Student: A tyrosine on one of the target's helices has antibody side chains from different loops gathered around it. The target is a bacterial polymerase beta nucleotidyltransferase domain-containing protein, and the binder is an antibody Fv.

Target: MELNLTHISPLPTSVIEFIESLAKNINVNRIIVFGSRANSDYNKYSDLDLAIDAPSITKIEWLQIKEYAYYDVRTVIQISLIHYNINPLRLQNQILTTGKIIYVK

Starting design: VH: QVQLVQSGAEMKKPGSSVKVSCKASGGTFRLYIIDWVRQAPGQGLEWMGGIVTVKDETKYAEKFQGRLTITADRATNTAYMELSSLRFEDTAIYYCARALIVNPDQGVVLYWGQGTLVTVSS VL: DIVMTQSPLSLPVTPGEPASISCRSNQSLLNSEGDTLLNWYLQRPGQSPQVLIYFADSRFPGVPDRFSGSGSGTDFTLKISRVEAEDVGVYYCMQTLQSPYTFGPGTKVDIK

Here is the predicted structure of the unmutated complex.
Amino acid sequence: MELNLTHISPLPTSVIEFIESLAKNINVNRIIVFGSRANSDYNKYSDLDLAIDAPSITKIEWLQIKEYAYYDVRTVIQISLIHYNINPLRLQNQILTTGKIIYVK
Amino acid sequence: QVQLVQSGAEMKKPGSSVKVSCKASGGTFRLYIIDWVRQAPGQGLEWMGGIVTVKDETKYAEKFQGRLTITADRATNTAYMELSSLRFEDTAIYYCARALIVNPDQGVVLYWGQGTLVTVSS
Amino acid sequence: DIVMTQSPLSLPVTPGEPASISCRSNQSLLNSEGDTLLNWYLQRPGQSPQVLIYFADSRFPGVPDRFSGSGSGTDFTLKISRVEAEDVGVYYCMQTLQSPYTFGPGTKVDIK
Repeated sequence: MELNLTHISPLPTSVIEFIESLAKNINVNRIIVFGSRANSDYNKYSDLDLAIDAPSITKIEWLQIKEYAYYDVRTVIQISLIHYNINPLRLQNQILTTGKIIYVK
Repeated sequence: QVQLVQSGAEMKKPGSSVKVSCKASGGTFRLYIIDWVRQAPGQGLEWMGGIVTVKDETKYAEKFQGRLTITADRATNTAYMELSSLRFEDTAIYYCARALIVNPDQGVVLYWGQGTLVTVSS
Repeated sequence: DIVMTQSPLSLPVTPGEPASISCRSNQSLLNSEGDTLLNWYLQRPGQSPQVLIYFADSRFPGVPDRFSGSGSGTDFTLKISRVEAEDVGVYYCMQTLQSPYTFGPGTKVDIK
């Protein structure tokens, strides 16, 4: 499944470029949007909540991705990143049932 | 690889100030947290403070409040610490270290500079 | 402030034997995301500290697999499965859960 942003638009260009970079990362298997943008009642300023399915990513690489998103992606919206694979199964299931998968490797 | 190269050893008199530089390479400096840690002769490690370079946001251990200033120059990829009103007990090796951010006020210190000896004597 | 302690403070070792260093904090080092903000460093004689273990149990790339970390909450252990001569130095634990960041007092590992 190629990256599909149509159901969570509009997004700033910097955010789109960031998500595209995640989809190019060899360790990323899926990108899942959850929270307000996964529901029909969001606006252009709504937070972007992403769960990243990356079972083989190192803790250092994950920290580097979070650091980049927090400090280098220039945007008016807040980005929250969750490493899907290290969360309890109950939270994983909730993310999949309430969220939208926007990329599958 | 991340590399941190510090300025050379300093001999200082009590009451003066010292400024130590820490030049970073091998990464994107504005993504860095730079911490400063010192080690008195024969003693353990003591965290002094740090800076989030992209925001110029600093934190200081209470012990150093009022005497320590940490700055960053993104044009030269260099962080600085300046310690004023030097005392004999400020004789130490001063390290800069690069941390990865985990959350606000939480990091992981991974890479260390070579250290800068500052000797305070009359 | 979070107080870090280590034991033993001095650890004479024989090459080829295992070694174990304990670190304790006066409060939990677990953050809200489930990470334990406890790191281990080795400072060899005349050198800067170098990271061995981060997040209590994650070995930094390039660190030999004879080094391992374990523990949670307030009690942590660094183990060396077979001590080598190059492992001589002072080992520090460090918490980075909250400012001010604090180190343990160090454990000096020496050859008997």

Tutor: That is target Y71, numbering each chain sequentially rather than by an antibody scheme. Every structure and binding effect we discuss is computed, not measured. Each round makes replacements in the template, meaning the best design so far.

Student: We begin with light E33Q, in CDR-L1. The glutamate has no stable contact with the target.

Tutor: It is predicted to be harmless, and the template stays. Glutamine finds no partner either, so the charge seems dispensable here. Elsewhere, light Y54 gains a hydrogen bond to the backbone of target I60.

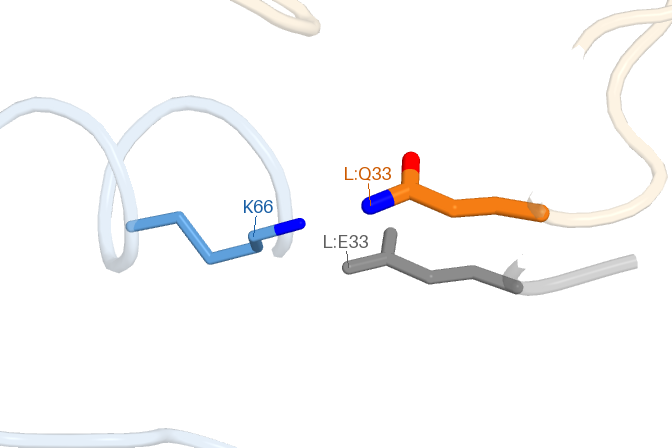
Light E33Q, with the old side chain in gray, the new one in orange and target K66 in blue. In every panel, a dashed line is a polar contact in that particular model; the text goes by what most predictions agree on, which may be fewer bonds.

Student: What about heavy V54Y+L100R? V54 in CDR-H2 rests on target Y71, and L100 in CDR-H3 on target I60 and Q64.

Tutor: The pair is predicted to be very harmful and is dropped. No reliable bound arrangement emerges. A charge beside the oily target I60 may be costly, or the tyrosine too bulky.

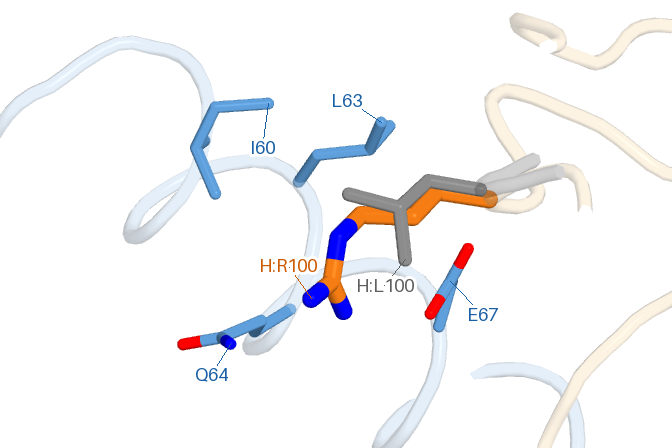
Heavy L100R with target I60, L63, Q64 and E67.

Student: And heavy L31F, at a CDR-H1 leucine with no lasting target contact?

Tutor: This is predicted to be harmless, but is not kept. The ring also fails to engage the target, which may be why little changes. Light Y54 again bonds to the target I60 backbone.

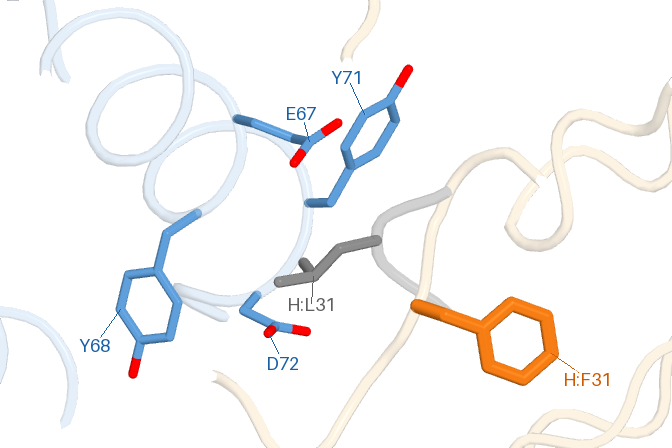
Heavy L31F with target E67, Y68, Y71 and D72.

Student: Next is heavy L100V + light Y54R. The leucine lies against target I60 and Q64, the framework tyrosine against target K59 and I60.

Tutor: Together they are predicted to be harmful, so the template stands. The complex is too uncertain to read contacts from. Both replacements could strip cover from target I60, and arginine might repel target K59.

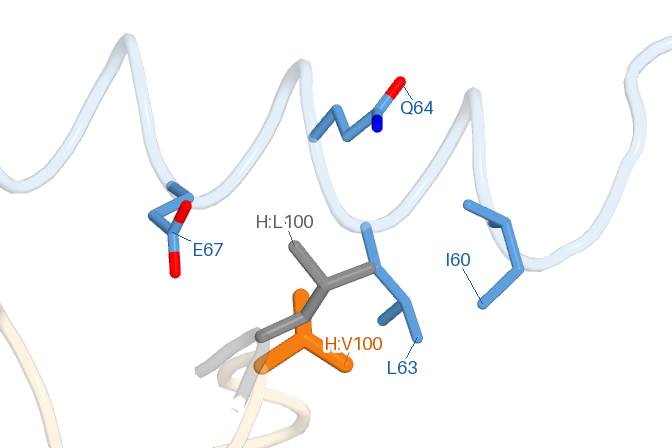
Heavy L100V with target I60, L63, Q64 and E67.

Student: How does heavy V54I + light S58F fare? The valine touches target Y71, and the CDR-L2 serine hydrogen-bonds to target K59.

Tutor: It is predicted to be harmless, without displacing the template. Isoleucine still meets Y71, phenylalanine leans on K59, and the light Y54 bond to target I60 reappears. These contacts may offset losing the serine's bond.

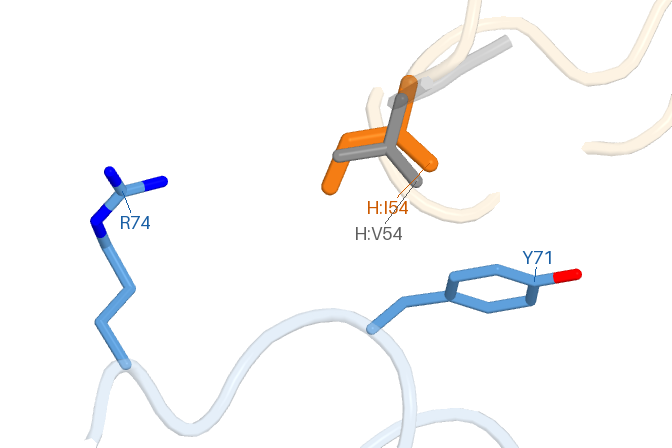
Heavy V54I with target Y71 and R74.

Student: Then heavy V52I+P104K. V52 in CDR-H2 sits against target Y71, while P104 in CDR-H3 has no settled contact.

Tutor: This round is also predicted to be harmless, and is not carried forward. Isoleucine stays on Y71, joined by heavy L31, and lysine finds no partner. A slightly larger aliphatic group apparently fits beside the ring.

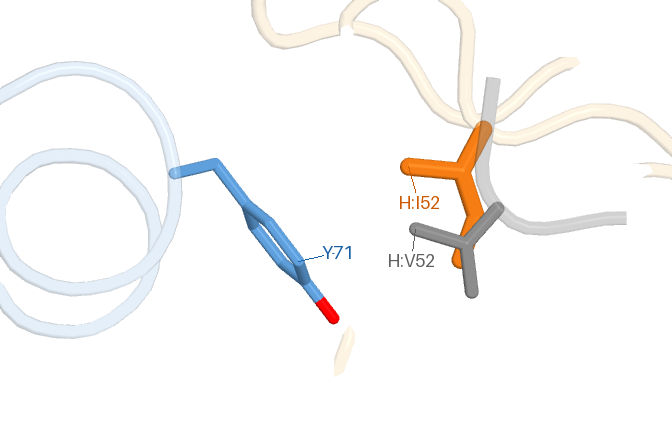
Heavy V52I with target Y71.

Student: What of heavy V108A + light F60L? The CDR-H3 valine grazes target L63, and the CDR-L2 phenylalanine presses on target I60.

Tutor: They are predicted to be harmless, leaving the template as it is. Alanine loses the contact and leucine only brushes I60, suggesting that neither original contact bears much load.

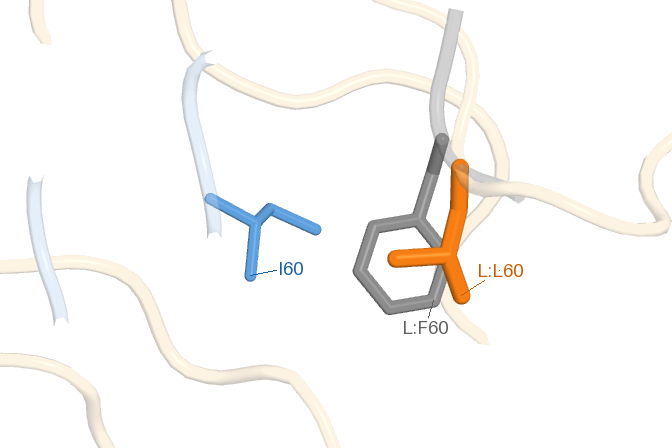
Light F60L with target I60.

Student: Now heavy K55R, where the CDR-H2 lysine lies along target Y71.

Tutor: That is predicted to be helpful, and it enters the template. Yet the arginine only skims Y71. Its flat, charged end often suits aromatic neighbors, but the modelled contacts don't explain the gain.

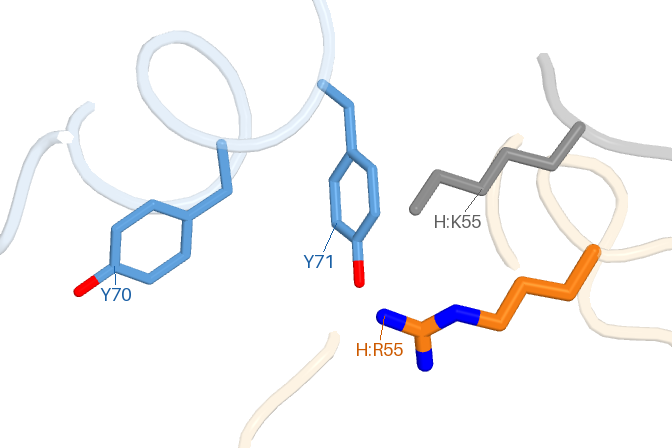
Heavy K55R with target Y70 and Y71.

Student: And heavy Y111Q? This CDR-H3 tyrosine just reaches target Q64.

Tutor: It is predicted to be very harmful and is discarded. The antibody can no longer be placed with confidence. So faint a contact hardly explains that; perhaps the ring supports the loop's shape.

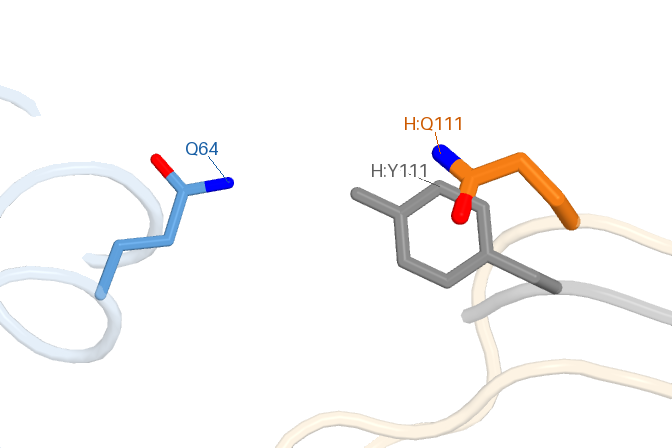
Heavy Y111Q with target Q64.

Student: Next door is heavy L110G, at a leucine resting on target I60.

Tutor: This too is predicted to be very harmful, with no dependable complex, and the template holds. Glycine removes the hydrophobic side chain and frees the backbone, which probably uncovers I60 and loosens CDR-H3.

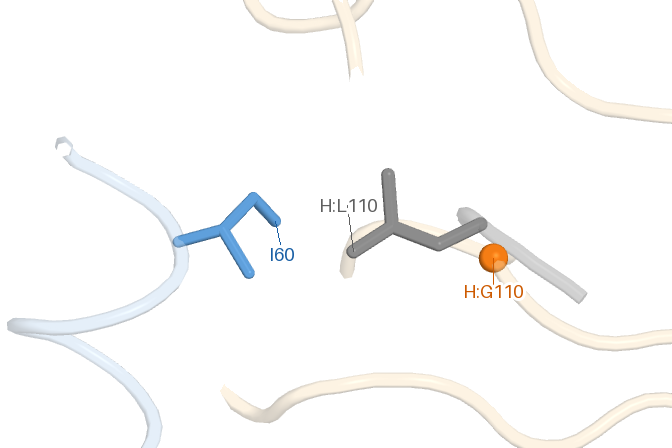
Heavy L110G with target I60.

Student: What about heavy L110N+Y111F, changing both the leucine on target I60 and the tyrosine near target Q64?

Tutor: The combination is predicted to be very harmful and is set aside. The binding geometry is again unresolved. I suspect the polar asparagine facing I60, since phenylalanine preserves a ring, but losing the tyrosine hydroxyl could matter too.

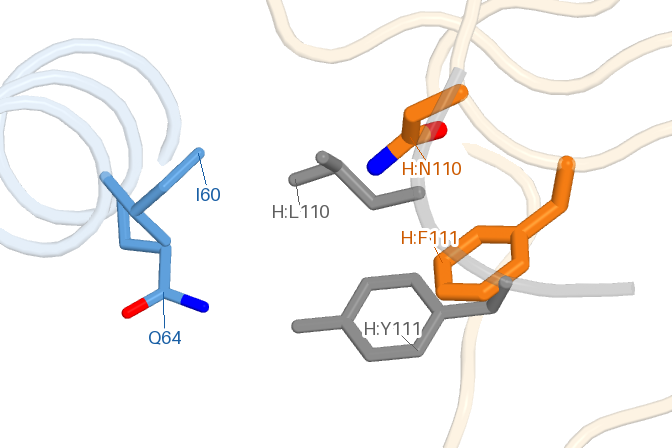
Heavy L110N+Y111F with target I60 and Q64.

Student: Also in CDR-H3 is heavy I101F+G107S. In the template, I101 contacts target Y71, and G107 has no steady partner.

Tutor: This pair is predicted to be helpful, and both are kept. F101 spreads over target K66, E67, Y70 and Y71, with a backbone hydrogen bond to E67. Heavy N103 gains a bond to target K66, heavy P104 meets target Y70, and heavy L31 meets target D72, although heavy Y32 lets go of target E67, Y71 and D72. The broad ring plausibly fills space by the tyrosines, but the serine may contribute by shaping the loop.

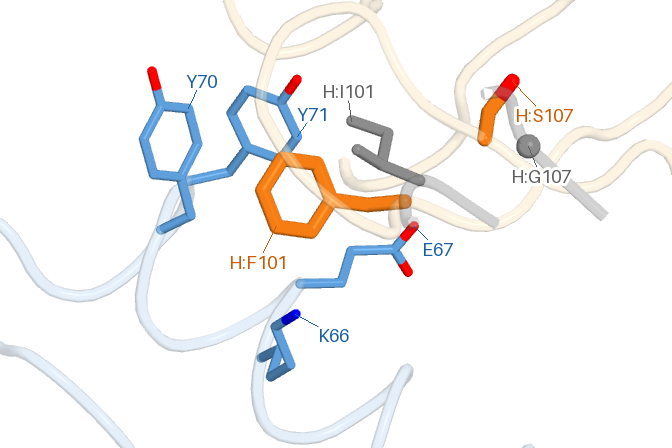
Heavy I101F+G107S with target K66, E67, Y70 and Y71.

Student: Then heavy P104F + light S58Q? The proline now sits on target Y70, and the serine bonds to target K59.

Tutor: They are predicted to be harmful and are not adopted. Each new side chain scarcely reaches the old partner. Heavy F101 and N103 lose target K66, though light D35 gains a salt bridge to target K59. Since light S58F was tolerated earlier, losing proline's rigidity is the likelier cause, but that isn't isolated.

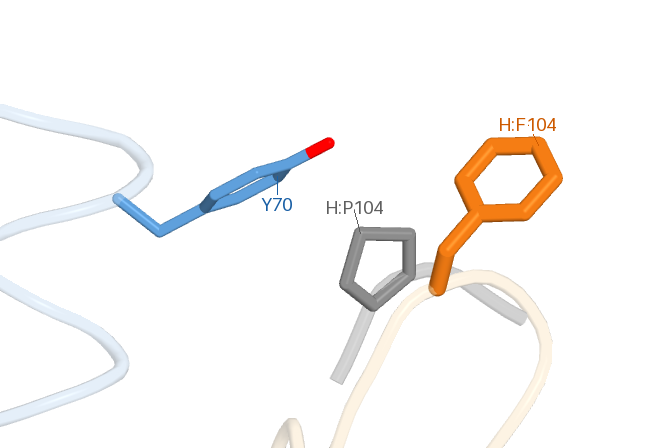
Heavy P104F with target Y70.

Student: How about heavy I33L + light P61R? The CDR-H1 isoleucine grazes target Y71, and the CDR-L2 proline makes no consistent contact.

Tutor: This round is predicted to be helpful and becomes the template. Leucine settles against Y71, while arginine has no stable partner. Heavy Y32 returns to target E67 and Y71, and heavy R30 packs against target D72 as heavy L31 leaves it. Leucine's different branching may fit the ring better, though an indirect effect of the arginine is possible.

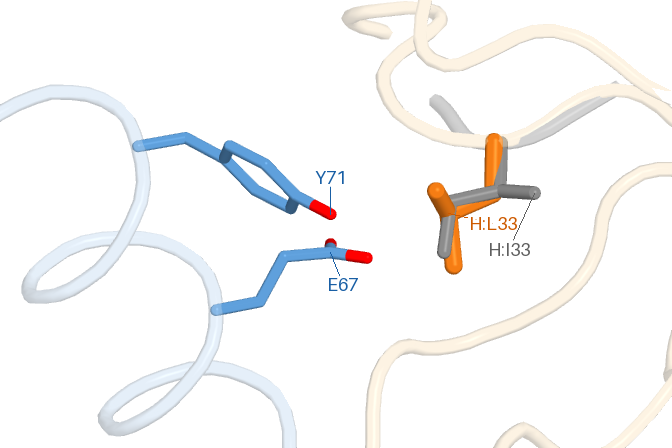
Heavy I33L with target E67 and Y71.

Student: And heavy L33D+L110F? Those leucines touch target Y71 and I60, respectively.

Tutor: The pair is predicted to be harmful, so both leucines stay. Aspartate loses Y71, while phenylalanine still covers I60. An acid near target E67 in place of a hydrophobic contact seems the likelier problem, but the phenylalanine isn't cleared.

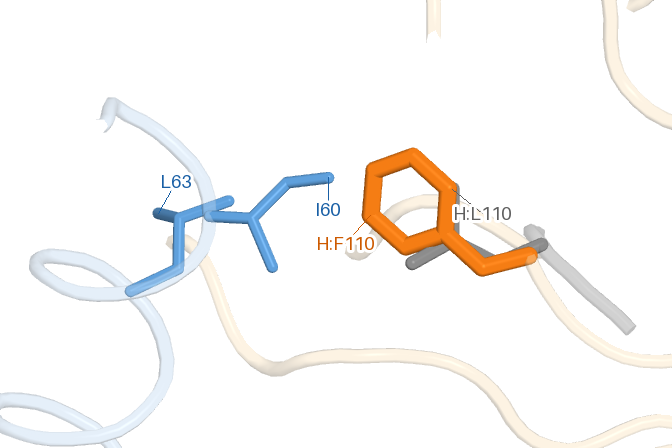
Heavy L110F with target I60 and L63.

Student: What happens with heavy V52W+R98Y? V52 flanks target Y71, and R98 in CDR-H3 forms a salt bridge with target E67.

Tutor: That is predicted to be very harmful and is rejected. Tryptophan hardly meets Y71, tyrosine only brushes E67, and heavy R55 loses its packing on Y71. The missing salt bridge, crowding by tryptophan, or both could be responsible.

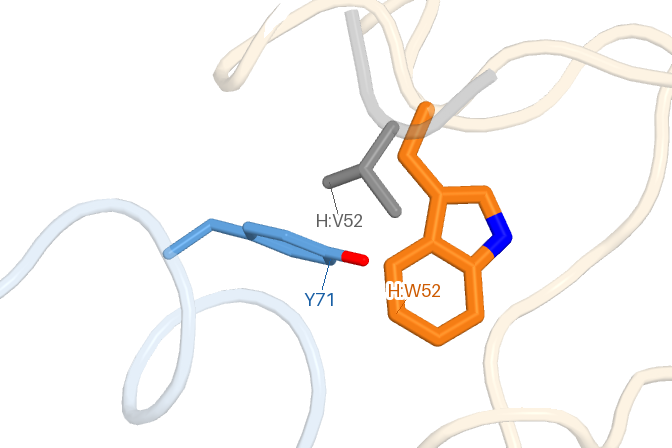
Heavy V52W with target Y71.

Student: Which design comes out best overall?

Tutor: The one carrying heavy I33L+K55R+I101F+G107S and light P61R: VH: QVQLVQSGAEMKKPGSSVKVSCKASGGTFRLYLIDWVRQAPGQGLEWMGGIVTVRDETKYAEKFQGRLTITADRATNTAYMELSSLRFEDTAIYYCARALFVNPDQSVVLYWGQGTLVTVSS VL: DIVMTQSPLSLPVTPGEPASISCRSNQSLLNSEGDTLLNWYLQRPGQSPQVLIYFADSRFRGVPDRFSGSGSGTDFTLKISRVEAEDVGVYYCMQTLQSPYTFGPGTKVDIK

It is predicted to be far better than the start, with moderate confidence in the interface. In this model, heavy R55 lies against target Y70 and Y71 and hydrogen-bonds to the Y70 backbone, while light E33 forms a salt bridge with target K66.

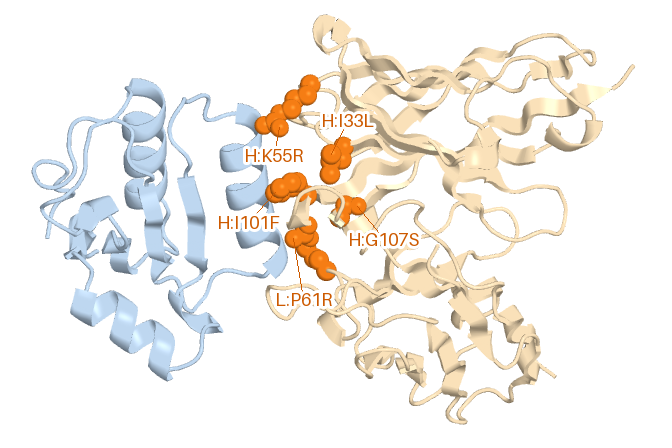
The whole final complex, with the target in pale blue, the binder in pale orange and side chains that differ from the start as orange spheres.

Student: So what does this target want from a binder?

Tutor: The predictions favor close cover of both ends of the helical site. Around target Y70 and Y71, that means modest aliphatic side chains at heavy 33, 52 and 54, arginine at heavy 55, phenylalanine at heavy 101 and proline at heavy 104. Of the gains, only the arginine's is isolated.

Around target I60, they favor keeping the hydrophobic heavy L100 and L110 and the aromatic light Y54, with heavy Y111 nearby. The target's acids are matched by arginines, E67 by heavy R98 and D72 by heavy R30.

They argue against glycine at heavy 110 and glutamine at heavy 111. Less certainly, because these come from paired replacements, they disfavor charged or small polar groups facing target I60, an acid at heavy 33, large rings at heavy 52, 54 or 104, and giving up the salt bridge to target E67.